# Designing a nanobody against arsenate reductase

The target is a bacterial arsenate reductase (glutaredoxin).

Target sequence: MEKMTVYQKPSCSTCRQVLTILREAKAKFETIDYTATPMSATTLRRLIKKLGVSPRDLLRTNEERYKKLELDKKDESDEELIKLMVVYPELIQRPIIEQGDRAILGRPPENVKTLL

Starting nanobody, numbered sequentially along the chain: QLQLVESGGGLVQAGGSMRLSCAASGSISNYVMGWHRQAPGKQRELVAAILGDVTLYDDSVKGRFTISRDNTKNTVYLQMNSLKVEDTAVYYCARISPFSKDEDYWGQGTQVTVSS

Predicted starting complex, target first:
Amino acid sequence: MEKMTVYQKPSCSTCRQVLTILREAKAKFETIDYTATPMSATTLRRLIKKLGVSPRDLLRTNEERYKKLELDKKDESDEELIKLMVVYPELIQRPIIEQGDRAILGRPPENVKTLL
Amino acid sequence: QLQLVESGGGLVQAGGSMRLSCAASGSISNYVMGWHRQAPGKQRELVAAILGDVTLYDDSVKGRFTISRDNTKNTVYLQMNSLKVEDTAVYYCARISPFSKDEDYWGQGTQVTVSS
Repeated sequence: MEKMTVYQKPSCSTCRQVLTILREAKAKFETIDYTATPMSATTLRRLIKKLGVSPRDLLRTNEERYKKLELDKKDESDEELIKLMVVYPELIQRPIIEQGDRAILGRPPENVKTLL
Repeated sequence: QLQLVESGGGLVQAGGSMRLSCAASGSISNYVMGWHRQAPGKQRELVAAILGDVTLYDDSVKGRFTISRDNTKNTVYLQMNSLKVEDTAVYYCARISPFSKDEDYWGQGTQVTVSS
């Protein structure tokens, strides 16, 4: 019964695939485009806790920013990585689906079915 | 067009302090603001960035430099303490757009020269 919140980038194909699954299942959800509405550090910490991952696990390693910052070679703390993801939101792996006390990463898109 | 004007640069002895200012012709409240620097023969590199209450620093300046802002004056500051000869560079203020909704805007730069 709790509404899902989908943190996503509209141009991302994986994000669109997750939304298709949710619509076909007639799930109640809303979307947040975090490229238009900046994600706060508080929100990101909440999502990471619910996901049960480290901040480093949430990084998109194929991004030009990841490579330019040489993040594969640096031992940045969890808080530094969170700050980097706030300032450079392209680094945040997507989509993230939050429902109540749970969150999952929609990668592959079929993971969202665990919330249905 | 947004204009960014840096001031406060100059010549300073190693170990000294200096405060740079960046006056914006428009609102900076919801944008990533940053200081970059370019030393002779080097690429322009990020020194510090701020979005809301989140600050980010290059490792070479942590503990010595502080970025801050005054949204009512549309001004960003860089307090530089314990300056080293290696900090010699042209310092640029920027409004950074990690996604393409808004253009990046750059100031014209202010020279900081640290002498031994």

Every structure and every effect on binding described here is a computed prediction, not a measurement.

## The CDR1 and CDR2 loops

Step 1. The binder's Ser29, in CDR1, has no consistent contact with the target. Is isoleucine in place of Ser29 likely to harm binding?

Result: Yes, it is predicted to be harmful compared with the parent sequence, meaning the best design so far. The variant has no reliable bound position, and the contacts do not explain why.

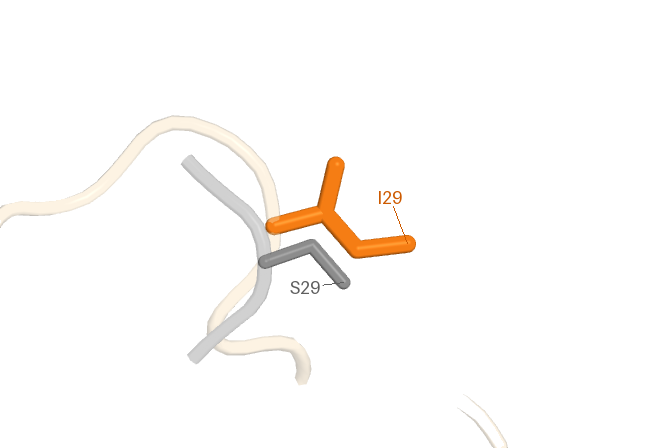
Isoleucine (orange) in place of Ser29 (gray), with no target residue (blue in these close-ups) near enough to draw. Each close-up shows one of several predicted models, with close polar atoms joined by dashes; the text goes by what most predictions agree on, which may be fewer bonds.

Step 2. Leu51, in the binder's CDR2, only grazes the target's Pro38 and Val86. What does tryptophan in place of Leu51 do to binding?

Result: It impairs predicted binding, and the nanobody can no longer be placed with confidence. The bulky indole ring may need more room than this spot offers.

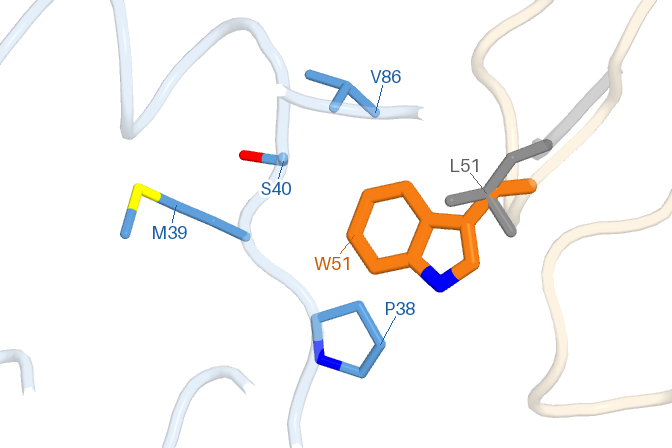
Tryptophan in place of Leu51, with the target's Pro38, Met39, Ser40 and Val86.

Step 3. Val54, also in CDR2, rests against Lys83 and Val86 on a target helix. Is tyrosine in place of Val54 a favourable change?

Result: No, it is predicted to be strongly unfavourable, and no convincing complex emerges. A compact valine can lie close to a helix, whereas a long aromatic side chain probably pushes the loop away.

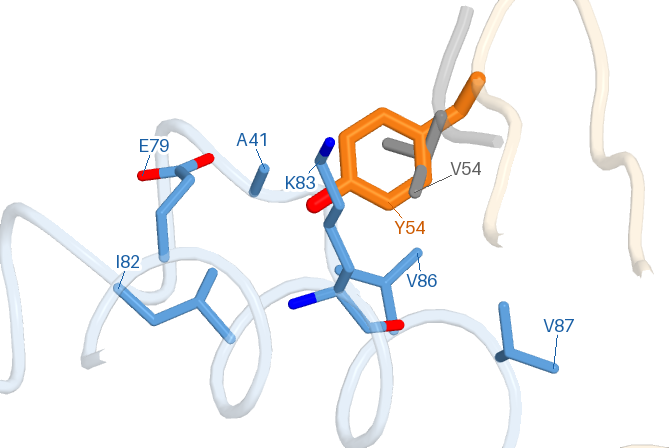
Tyrosine in place of Val54, with target residues including Lys83, Val86 and Val87.

## CDR3 and CDR2 around the target's Val86 and Pro89

Step 4. The binder's Pro98, in CDR3, sits against the target's Pro89. Would isoleucine in place of Pro98 be a gain or a loss for binding?

Result: A predicted loss, with the binding geometry left uncertain. Isoleucine remains hydrophobic but lacks the ring that restrains proline's backbone, so CDR3 may hold its shape less well.

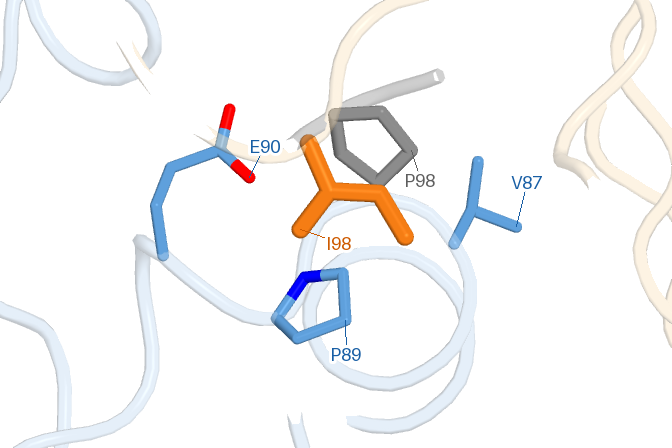
Isoleucine in place of Pro98, with the target's Val87, Pro89 and Glu90.

Step 5. Back in CDR2, Leu51 makes its light contact with the target's Pro38 and Val86. Is asparagine in place of Leu51 likely to make the binder stickier?

Result: No, it is expected to be less sticky, and it finds no clear position on the target. Since both a larger aromatic residue and a polar one fare worse, the site may prefer a medium-sized aliphatic side chain.

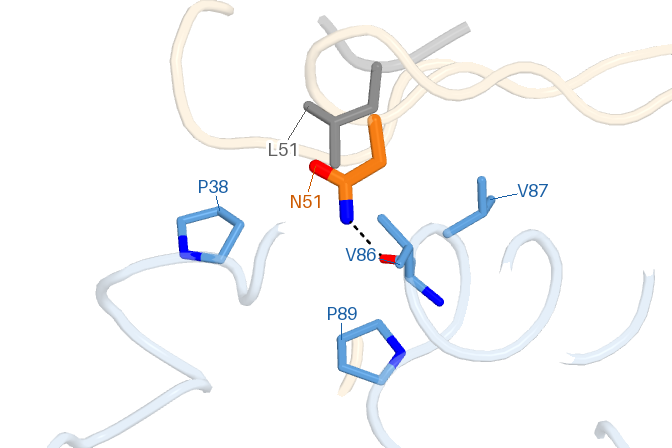
Asparagine in place of Leu51, with the target's Pro38, Val86, Val87 and Pro89.

Step 6. The parent sequence still has Pro98 against the target's Pro89. Is leucine in place of Pro98 predicted to strengthen or weaken binding?

Result: It is predicted to weaken it, again without a dependable bound structure. Leucine branches farther from the backbone than isoleucine yet also loses out, which points to the missing proline ring as the likely cause.

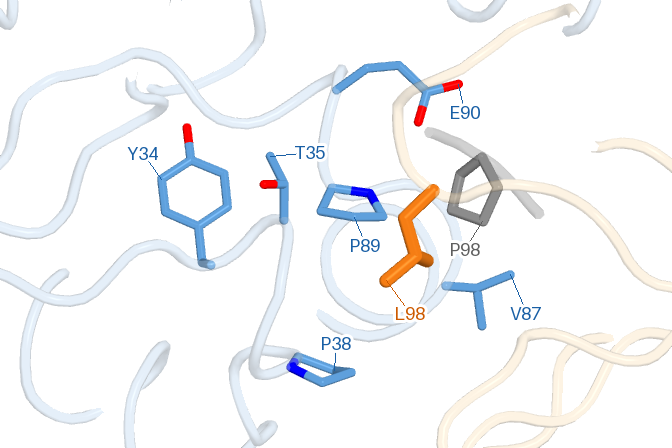
Leucine in place of Pro98, with target residues including Tyr34, Thr35, Pro89 and Glu90.

## Beside the target's Lys83 and Lys9

Step 7. Thr55, in the binder's CDR2, just brushes the target's Lys83. Is glutamate in place of Thr55 likely to harm binding?

Result: No, it is predicted to be neutral, and the parent sequence keeps threonine. Glutamate could in principle pair with the lysine, but the modelled contact stays marginal and no salt bridge forms.

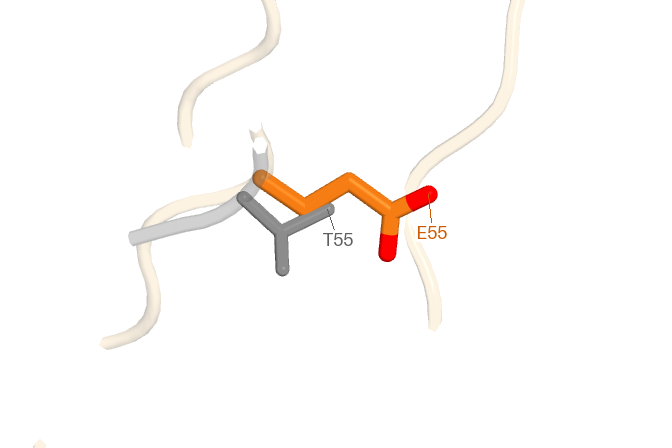
Glutamate in place of Thr55, with no target residue near enough to draw.

Step 8. Phe99, in CDR3, nestles among the target's Lys9, Thr35, Pro89 and Glu90. What does histidine in place of Phe99 do to binding?

Result: It leaves predicted binding about the same and is not carried forward. Histidine stays against Thr35 and forms a hydrogen bond to Lys9, but gives up Pro89 and Glu90. The new polar bond plausibly offsets the lost packing.

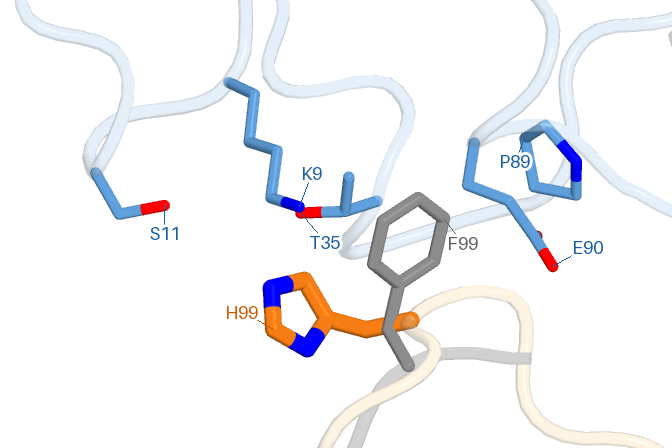
Histidine in place of Phe99, with the target's Lys9, Ser11, Thr35, Pro89 and Glu90.

## The hydrophobic patch facing CDR2

Step 9. The binder's Leu56 lies on a patch formed by the target's Leu84, Val87 and Tyr88. Is methionine in place of Leu56 a favourable change?

Result: No, the prediction is strongly unfavourable, with no trustworthy placement of the nanobody. The substitution looks conservative, but methionine is unbranched and more flexible, and may not reproduce leucine's fit.

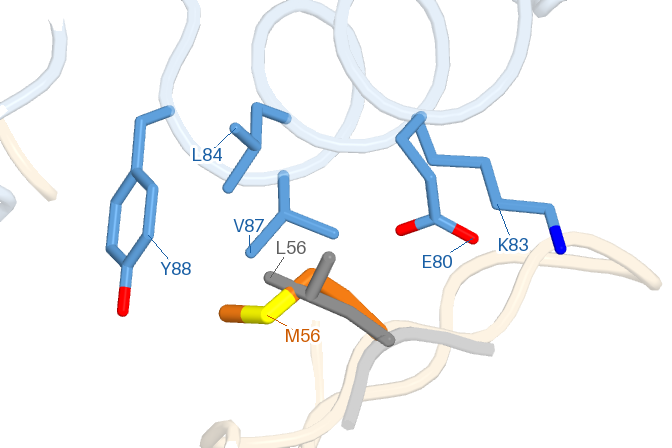
Methionine in place of Leu56, with target residues including Leu84, Val87 and Tyr88.

Step 10. Leu56 therefore remains on the target's Leu84, Val87 and Tyr88. Would tryptophan in place of Leu56 be a gain or a loss?

Result: A loss in predicted binding, and the complex is again poorly defined. With two hydrophobic replacements both doing worse, this patch seems to select for shape as well as greasiness.

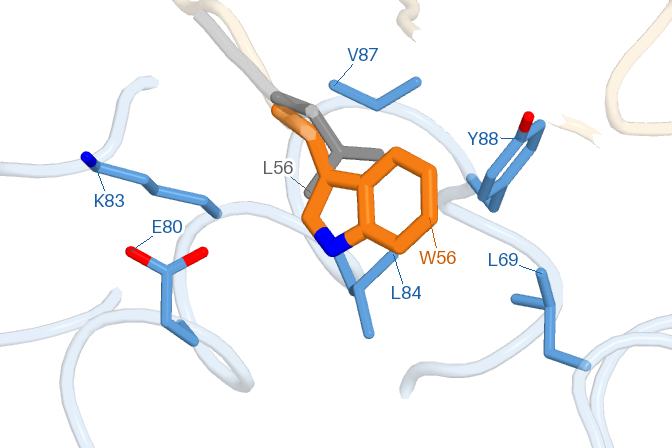
Tryptophan in place of Leu56, with target residues including Leu69, Leu84, Val87 and Tyr88.

## Across the three CDR loops

Step 11. Ser97, just before the proline in the binder's CDR3, makes no lasting contact with the target. Is glutamate in place of Ser97 likely to make the binder stickier?

Result: Yes, it is predicted to be stickier, and Glu97 joins the parent sequence. The glutamate has no regular partner either, so direct contacts do not explain the gain. Longer-range attraction to positive target residues such as Arg65 is one possibility.

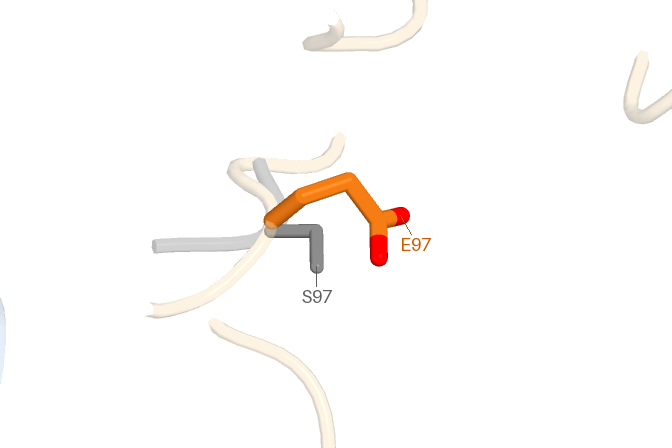
Glutamate in place of Ser97, with no target residue near enough to draw.

Step 12. In the new parent sequence, CDR2's Leu51 leans on the target's Val86. Is lysine in place of Leu51 predicted to strengthen or weaken binding?

Result: It probably weakens predicted binding, so leucine stays. The lysine lies against the target's Val87 instead. The binder's Leu56 gains contact with the target's Lys83 and Tyr88, while the binder's Asp59 comes near the target's like-charged Glu76. That repulsion may contribute, and a charge beside valines seems a poorer match than leucine.

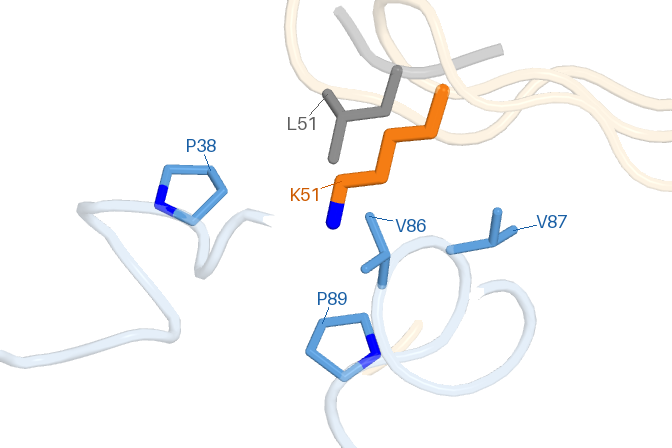
Lysine in place of Leu51, with the target's Pro38, Val86, Val87 and Pro89.

Step 13. Val32, in the binder's CDR1, presses against the target's Val87. Is alanine in place of Val32 likely to harm binding?

Result: No, it is predicted to be beneficial, and Ala32 is carried forward alongside Glu97. Alanine hardly reaches Val87, but contacts appear elsewhere. The binder's Leu51 now meets that valine, its framework residue Leu46 meets the target's Tyr88, and Glu97 makes a backbone hydrogen bond with the target's Arg65. Trimming one side chain may let the surrounding surface settle closer.

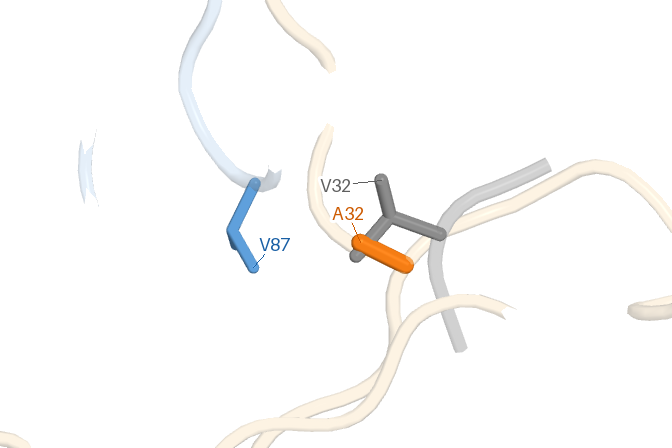
Alanine in place of Val32, with the target's Val87.

## Along CDR3

Step 14. The binder's Lys101 has no stable partner on the target. What does aspartate in place of Lys101 do to binding?

Result: It impairs predicted binding and is dropped. Aspartate finds no partner either, and the changes occur elsewhere. The binder's Ser100 gains hydrogen bonding to the target's Glu90, but Leu46 leaves the target's Tyr88, and Thr55 and Glu97 lose their backbone hydrogen bonds with the target's Lys83 and Arg65, respectively. Reversing the charge may shift CDR3 and alter how the whole nanobody sits.

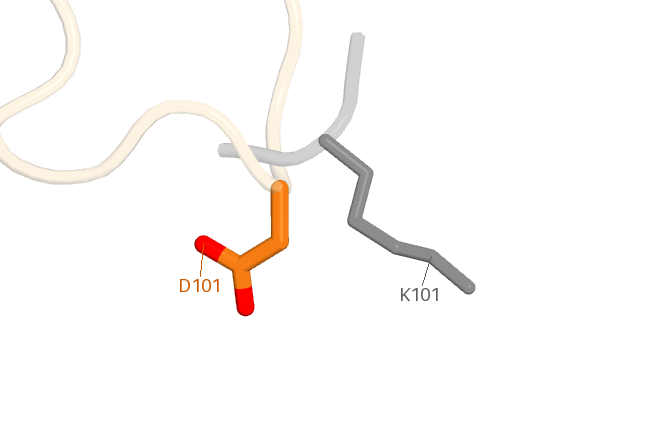
Aspartate in place of Lys101, with no target residue near enough to draw.

Step 15. The binder's Phe99 now touches the target's Tyr34 as well as Lys9, Thr35, Pro89 and Glu90. Is isoleucine in place of Phe99 a favourable change?

Result: No, predicted binding is far worse. Isoleucine reaches only Lys9, and the backbone hydrogen bonds made by the binder's Thr55 and Glu97 disappear. Given that histidine is tolerated in an earlier parent sequence, a flat ring appears to matter more here than hydrophobicity alone.

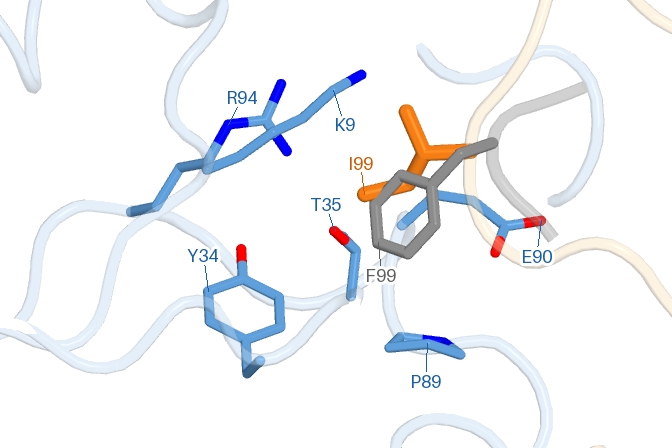
Isoleucine in place of Phe99, with the target's Lys9, Tyr34, Thr35, Pro89, Glu90 and Arg94.

Step 16. The binder's Pro98, now next to Glu97, still rests on the target's Pro89. Would valine in place of Pro98 be a gain or a loss?

Result: A large predicted loss, leaving no credible bound arrangement. Valine is close to proline in size, so bulk is an unlikely explanation. As with isoleucine and leucine, the loop probably misses proline's shape and backbone restraint.

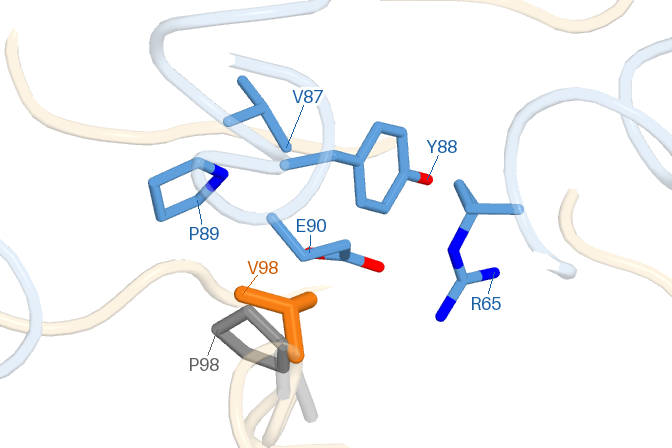
Valine in place of Pro98, with the target's Arg65, Val87, Tyr88, Pro89 and Glu90.

## The whole interface

The best design carries alanine in place of Val32 and glutamate in place of Ser97. It is predicted to bind far better than the starting nanobody, although confidence in its modelled interface is moderate.

Final sequence: QLQLVESGGGLVQAGGSMRLSCAASGSISNYAMGWHRQAPGKQRELVAAILGDVTLYDDSVKGRFTISRDNTKNTVYLQMNSLKVEDTAVYYCARIEPFSKDEDYWGQGTQVTVSS

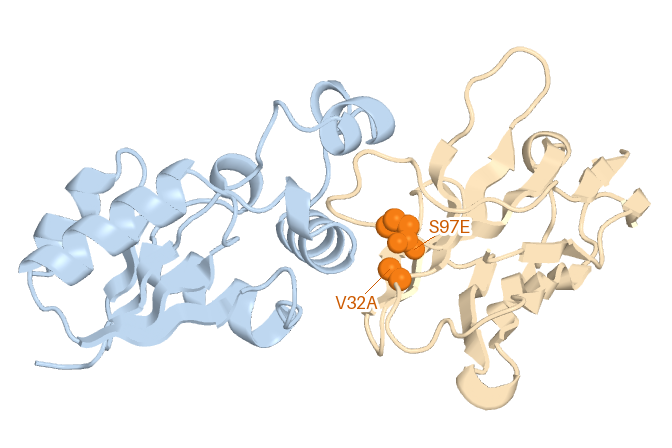
The final complex, with the target in pale blue, the binder in pale orange and the substituted side chains, Ala32 and Glu97, as orange spheres.

What does this target want from a binder? The predictions favour compact aliphatic side chains along the target's mostly helical stretch from Lys83 to Tyr88. The binder's Leu51 covers Val86 and Val87, its Val54 covers Lys83 and Val86, and its Leu56 covers Lys83, Leu84 and Val87. Nearby, alanine is preferred to valine at binder position 32. The binder's Leu46 and Ile96 meet the target's Tyr88, though neither is varied here.

In CDR3, the predictions favour proline at 98 against the target's Pro89, followed by an aromatic ring at 99, with histidine about matching phenylalanine where tested. Glutamate is preferred to serine at 97 and lysine to aspartate at 101, although neither forms a salt bridge with the target.

The modelled salt bridges instead join the binder's Asp58, Lys62, Glu103 and Asp104 to the target's Lys74, Glu80, Lys68 and Arg65, respectively. No step tests their worth, and offering the target's Lys83 a glutamate at binder position 55 brings no predicted gain.

The predictions argue against large aromatics at binder positions 51, 54 and 56, asparagine and probably lysine at 51, and isoleucine at 29. They also warn against treating hydrophobic residues as interchangeable: methionine at 56, valine at 98 and isoleucine at 99 all keep the position nonpolar, and all carry a large cost in predicted binding.